Biochemist: The target is an ArsR family transcriptional regulator from Actinomycetes: MDESHLLAVVNARHLVDDLQTIRRGWESKITARRNSAVHRVADLLIKHPVINAQLVSDQLHIAIGNVYRYLDPLVEARIIVELTDQGRNRAWRSPEVLSALDAFTERAGRRALFA

The starting nanobody, numbered sequentially along its chain, is: EVQLVESGGGLVQPGGSLRLSCAASGGTISTYSVGWFRQAPGKEREFVAAIIPRIGFTAYADSVKGRFTISADNSKNTAYLQMNSLKPEDTAVYYCAKGPSRDSDDWGQGTLVTVSS

Structural biologist: Every structure and binding outcome here is computed, with nothing measured.

Biochemist: How would Ile52Ala in the binder change the interaction with the target?

Structural biologist: It is predicted to weaken it. Ile52, in CDR2, rests against the target's Asp18, Thr21 and Ile22, while alanine reaches only Thr21. Binder Thr31 and Arg54 gain contacts with target His14, but these apparently cannot replace the lost packing.

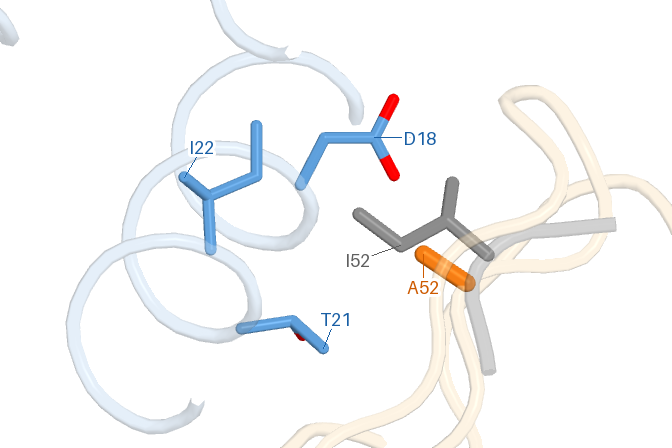
Ile52Ala beside target Asp18, Thr21 and Ile22, with the old side chain gray, the new one orange and target residues blue. Here and below, any dashes link polar atoms that lie close in one sampled model; the discussion ignores those that don't recur across predictions.

Biochemist: Is the starting binder improved by Pro100Ala?

Structural biologist: It appears not; predicted binding hardly changes, so proline stays. This CDR3 proline lies against target Asp17 and Gln20. Alanine instead touches Thr21 and makes a backbone hydrogen bond to Arg24, which may be a roughly even trade.

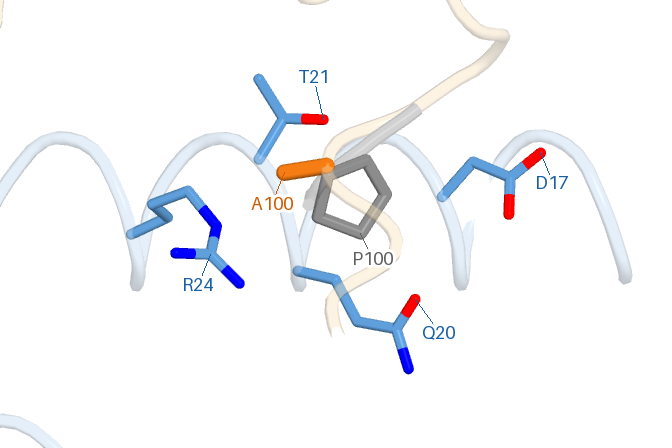
Pro100Ala with target Asp17, Gln20, Thr21 and Arg24.

Biochemist: How would you categorise Thr31His with Arg54Glu: affinity-enhancing, affinity-reducing or affinity-neutral?

Structural biologist: Strongly affinity-reducing, by prediction. In the starting binder, CDR1's Thr31 grazes target His14, and CDR2's Arg54 forms a salt bridge with target Asp18. The variant cannot be placed reliably. Glutamate might repel Asp18, but the two mutations' effects cannot be separated.

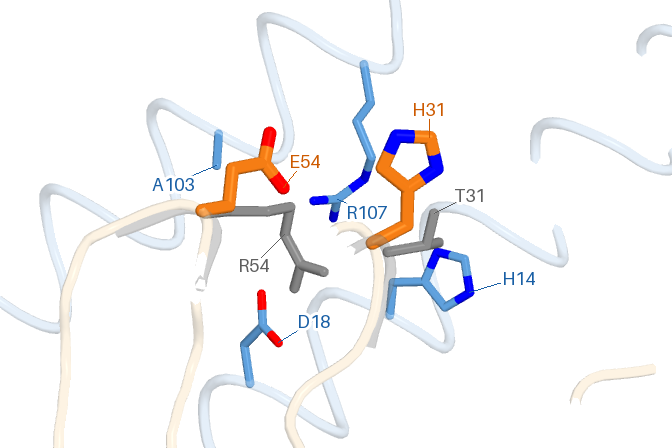
Arg54Glu and Thr31His laid onto the earlier pose, with target His14, Asp18, Ala103 and Arg107.

Biochemist: I'm thinking about Tyr32Phe with Arg102Leu. Worth it?

Structural biologist: Probably, yes. A gain in binding is predicted, making this the best design so far. In CDR1, phenylalanine sits against target His14 as tyrosine does. In CDR3, leucine gives up Arg102's salt bridge to target Asp17 and finds no lasting partner. Among other shifts, binder Thr31 gains a backbone hydrogen bond to His14, and binder Arg54 meets target Ala103. The contacts don't clearly explain the gain, and neither mutation can take sole credit. Both carry forward.

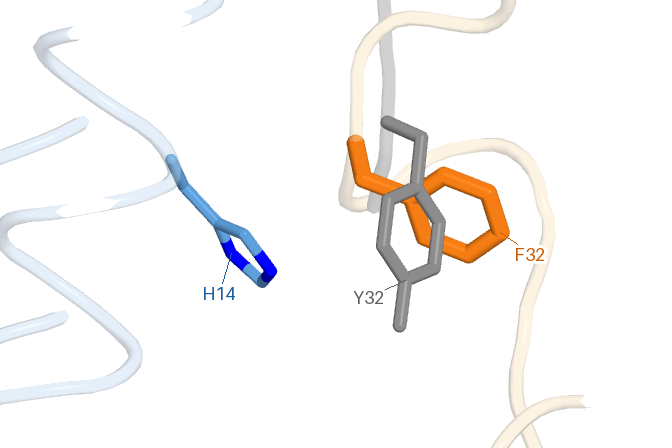
Tyr32Phe beside target His14.

Biochemist: How would Pro100Arg change that design's interaction?

Structural biologist: It would weaken it greatly, according to the prediction. Proline here fits against target Asp17, Gln20 and Thr21. Arginine keeps Gln20 and forms a salt bridge with Asp17, but brings its positive charge near target Arg13, and binder Phe32 loses its contact with target His14. Bulk and repulsion may outweigh the new bridge.

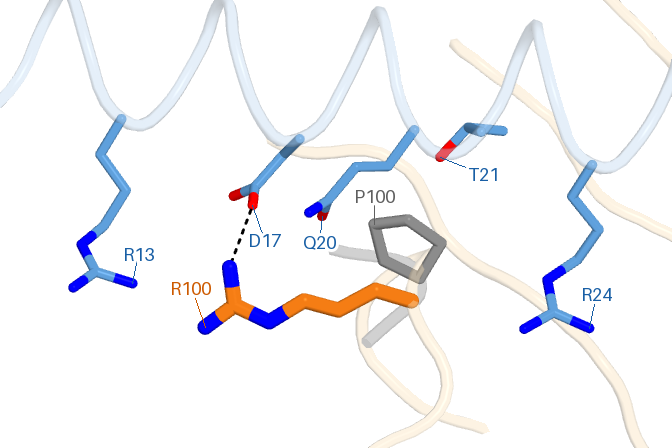
Pro100Arg among target Arg13, Asp17, Gln20, Thr21 and Arg24.

Biochemist: Is the best design so far improved by Ser33Thr?

Structural biologist: It appears not; predicted binding worsens sharply. Ser33, in CDR1, touches target Asp17 and hydrogen-bonds to Asp18. Threonine also has a hydroxyl, yet no trustworthy pose emerges. Perhaps its extra methyl group has no room so close to the helix.

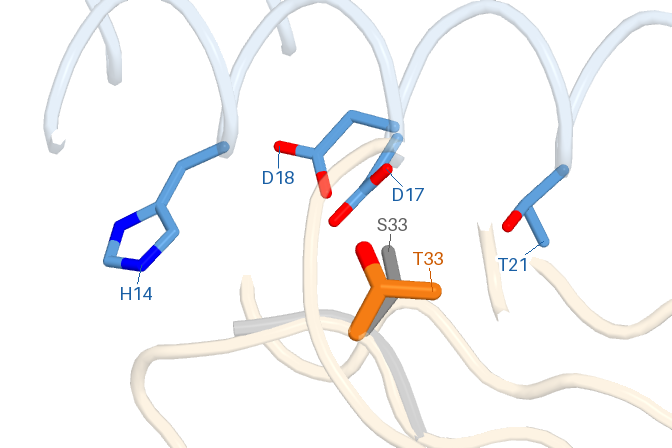
Ser33Thr laid onto the earlier pose, with target His14, Asp17, Asp18 and Thr21.

Biochemist: Which category fits Ile52Asn?

Structural biologist: Affinity-reducing, with a large predicted loss. Isoleucine spans target Asp18, Thr21 and Ile22, whereas the asparagine variant's placement is uncertain. The two residues are similar in size, which suggests that this patch needs a nonpolar surface.

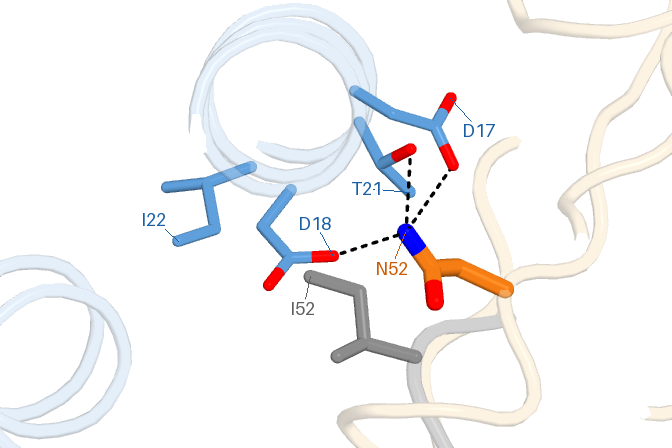
Ile52Asn with target Asp17, Asp18, Thr21 and Ile22.

Biochemist: Is Ile55Asn together with Gly99Trp worth trying?

Structural biologist: Probably not; binding is predicted to fall steeply. The binder's Ile55, in CDR2, leans on target Ser99, and its Gly99, in CDR3, just brushes target Asp17. With both replaced, there is no dependable model of the complex. Losing a nonpolar contact, forcing in a large ring, or both could be responsible.

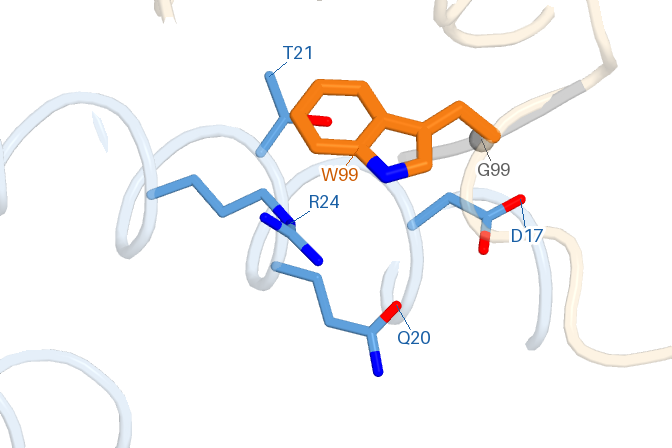
Gly99Trp laid onto the earlier pose, with target Asp17, Gln20, Thr21 and Arg24.

Biochemist: What would Thr31Pro with Arg54Gln do to the interaction?

Structural biologist: They are expected to weaken it severely. Binder Thr31 has a backbone hydrogen bond to target His14, and binder Arg54 lies against target Ala103. The variant has no convincing placement. Proline may distort CDR1, and glutamine removes a charge, but neither is tested alone.

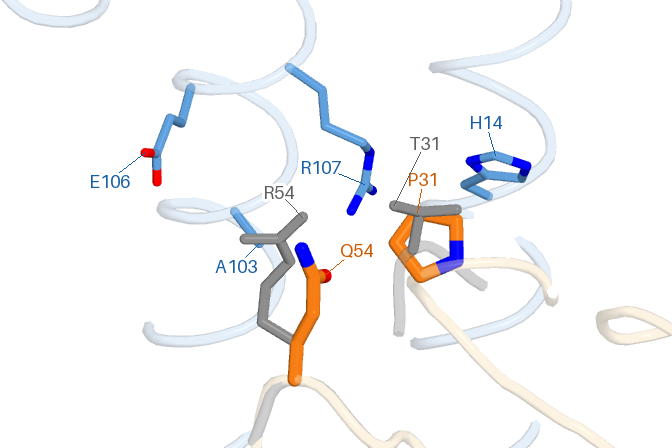
Arg54Gln and Thr31Pro laid onto the earlier pose, with target His14, Ala103, Glu106 and Arg107.

Biochemist: Does Phe57Ser improve the binder?

Structural biologist: It appears so; predicted binding strengthens, and Ser57 joins the best design so far. The CDR2 phenylalanine contacts target Thr21, Ile22, Gly25, Trp26 and Glu96. Serine exchanges all that for a hydrogen bond to Glu96. A small hydroxyl may suit that carboxylate better than an aromatic ring does, despite covering less surface.

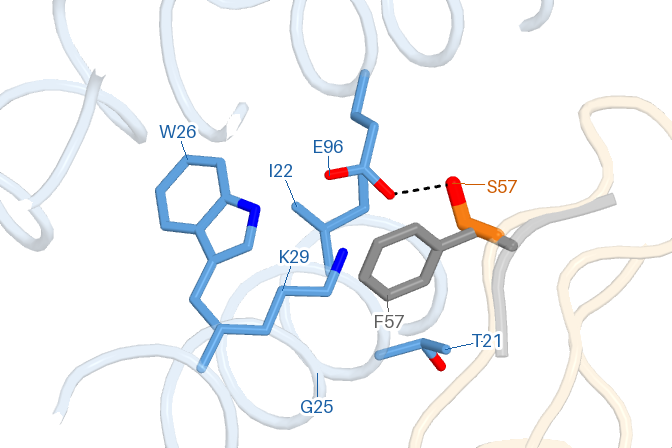
Phe57Ser with target Thr21, Ile22, Gly25, Trp26, Lys29 and Glu96.

Biochemist: On that background, how would you classify Pro100His?

Structural biologist: As heavily affinity-reducing in the prediction, so proline stays. Histidine keeps target Gln20 and reaches Arg24, but gives up proline's contacts with Asp17 and Thr21. Binder Ser33 also loses a hydrogen bond to target Thr21, as though the larger ring disturbs the neighbouring loop's fit.

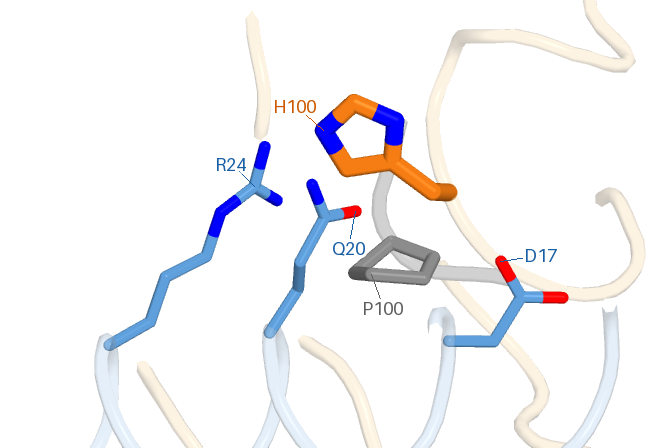
Pro100His with the old binder laid onto the new pose, beside target Asp17, Gln20 and Arg24.

Biochemist: Would Phe32Lys be worthwhile?

Structural biologist: Probably not; a drop in binding is expected. Lysine still lies against target His14, and binder Ser33 gains a hydrogen bond to the backbone of target Asp17. However, binder Thr31 loses its backbone bond to His14. An aromatic ring may support this end of the interface better than a flexible, charged chain.

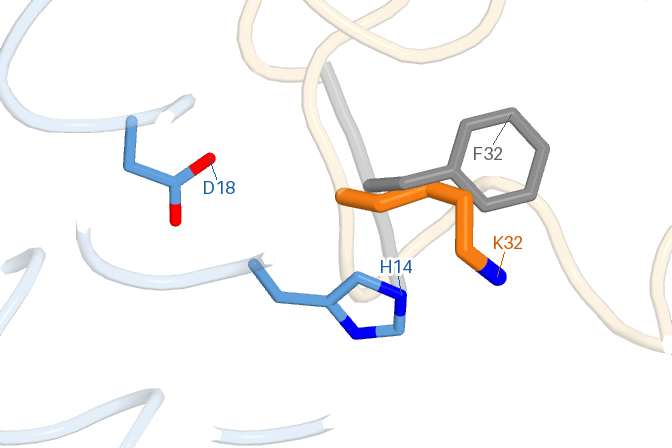
Phe32Lys beside target His14 and Asp18.

Biochemist: How would Phe32Tyr plus Pro100Arg affect the interaction?

Structural biologist: They would weaken the modelled interaction greatly. Tyrosine keeps the contact with target His14. Arginine retains only target Gln20 of proline's partners and approaches the like charge of Arg24. The pose shifts, and binder Thr31 and Ser33 lose hydrogen bonds. Arginine is the likelier cause, given its effect alone in the earlier design.

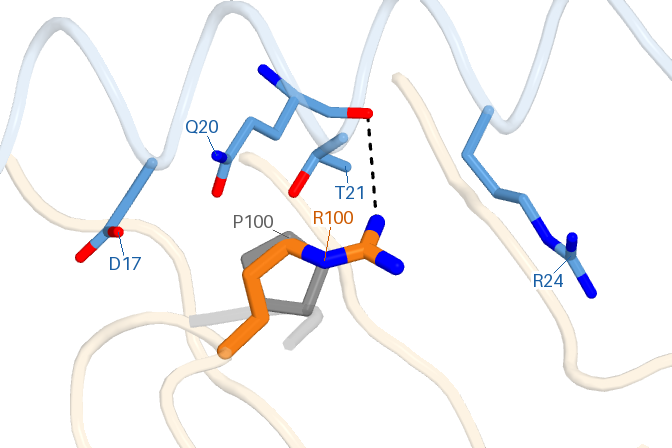
Pro100Arg with target Asp17, Gln20, Thr21 and Arg24.

Biochemist: Is the binder improved by Ile51Asn with Ile52Ala?

Structural biologist: It appears not; computed binding worsens. Binder position 51 only skims target Thr21 either way, while Ala52 again lets go of target Asp18 and Ile22. Binder Arg54 picks up contacts as CDR1 loses some. This resembles Ile52Ala alone, though Asn51 may contribute.

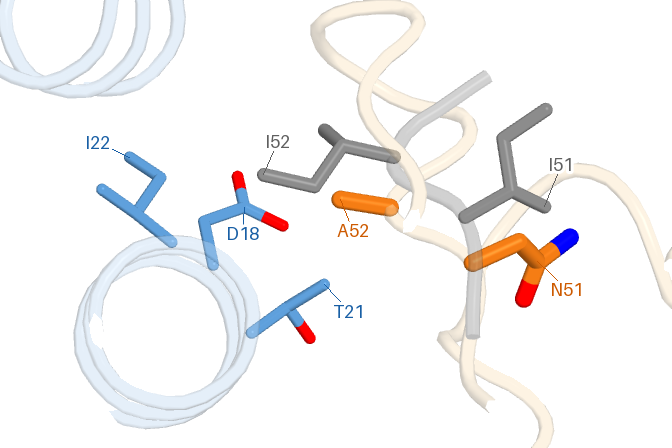
Ile52Ala and Ile51Asn with target Asp18, Thr21 and Ile22.

Biochemist: Is Gly99Ala affinity-enhancing, affinity-reducing or neutral?

Structural biologist: It is predicted to be affinity-reducing, by a wide margin. Glycine scarcely meets target Asp17, and alanine only grazes Asp17 and Thr21. Yet binder Ser33 loses its packing against Asp17, and binder Pro100 against Thr21. Even a methyl may crowd this spot, or the loop may need glycine's backbone freedom.

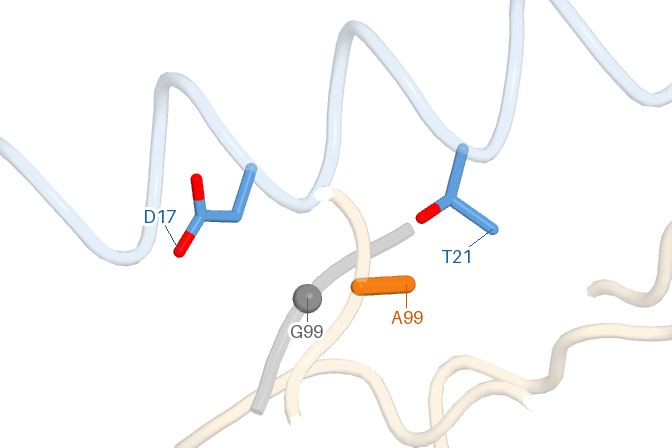
Gly99Ala beside target Asp17 and Thr21.

Biochemist: What about Thr31Asp? Worth it?

Structural biologist: Probably, yes. Stronger binding is predicted, and this becomes the best design so far. Aspartate preserves the backbone hydrogen bond to target His14. It adds packing and a backbone hydrogen bond with target Arg107, plus a salt bridge with Arg110. Its negative charge plausibly complements those arginines, tying CDR1 to a second helical stretch.

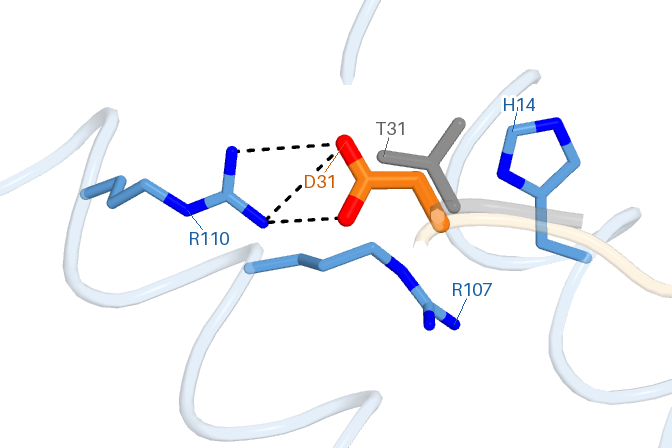
Thr31Asp with target His14, Arg107 and Arg110.

Biochemist: How would Ser33Tyr change the interaction from there?

Structural biologist: It would weaken it drastically, the prediction says. Serine nestles against target Asp17 and hydrogen-bonds to Asp18 and Thr21. With tyrosine, the binder cannot be positioned with confidence. As with threonine, a hydroxyl on a larger side chain seems not to fit.

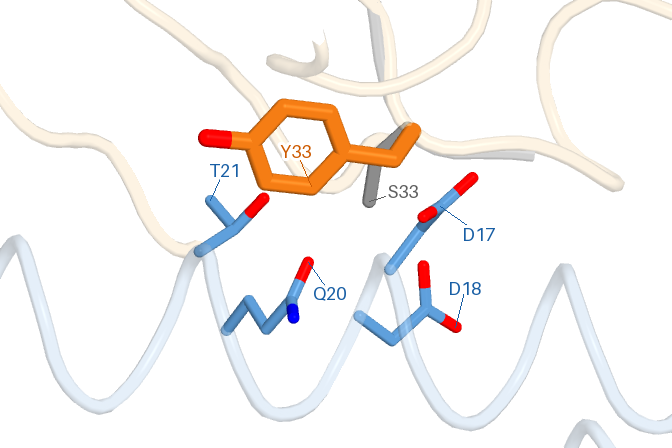
Ser33Tyr laid onto the earlier pose, with target Asp17, Asp18, Gln20 and Thr21.

Biochemist: Which design comes out best overall?

Structural biologist: The one carrying Thr31Asp, Tyr32Phe, Phe57Ser and Arg102Leu. It is predicted to bind far better than the start, with a confidently modelled interface.

Its sequence is: EVQLVESGGGLVQPGGSLRLSCAASGGTISDFSVGWFRQAPGKEREFVAAIIPRIGSTAYADSVKGRFTISADNSKNTAYLQMNSLKPEDTAVYYCAKGPSLDSDDWGQGTLVTVSS

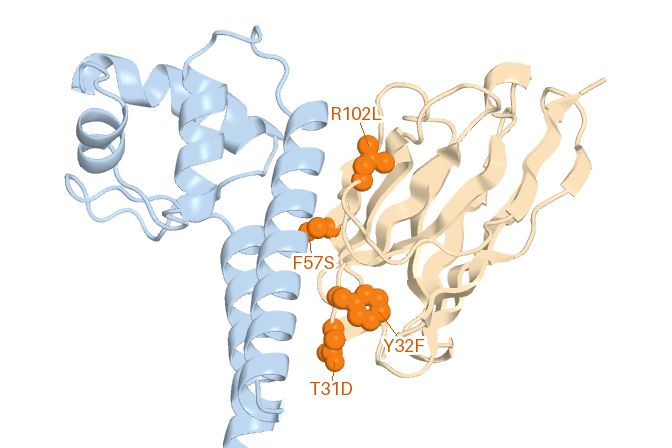
The final complex, with the target pale blue, the binder pale orange and side chains that differ from the start as orange spheres.

Biochemist: So what does this target want from a binder?

Structural biologist: The predictions favor a close fit along the target's helical face from His14 to Arg24. On the binder, that means a small hydrogen-bonding serine at 33, a nonpolar isoleucine at 52, glycine at 99 and a compact residue at 100, where proline and alanine fare similarly. At 32, phenylalanine suits target His14 better than lysine does.

Around that core, they favor polar partners: binder Asp31 for target Arg107 and Arg110, and binder Ser57 for target Glu96. In the final model, binder Arg54 forms a salt bridge with target Glu106, and binder Ile55 covers target Ser99 and Ala100, though neither binder position is tested alone. A salt bridge from binder position 102 appears dispensable.

The predictions argue against enlarging binder positions 33 or 99, putting arginine or histidine at 100, and making 52 smaller or polar. At 33 and 99, even one extra methyl carries a large predicted cost.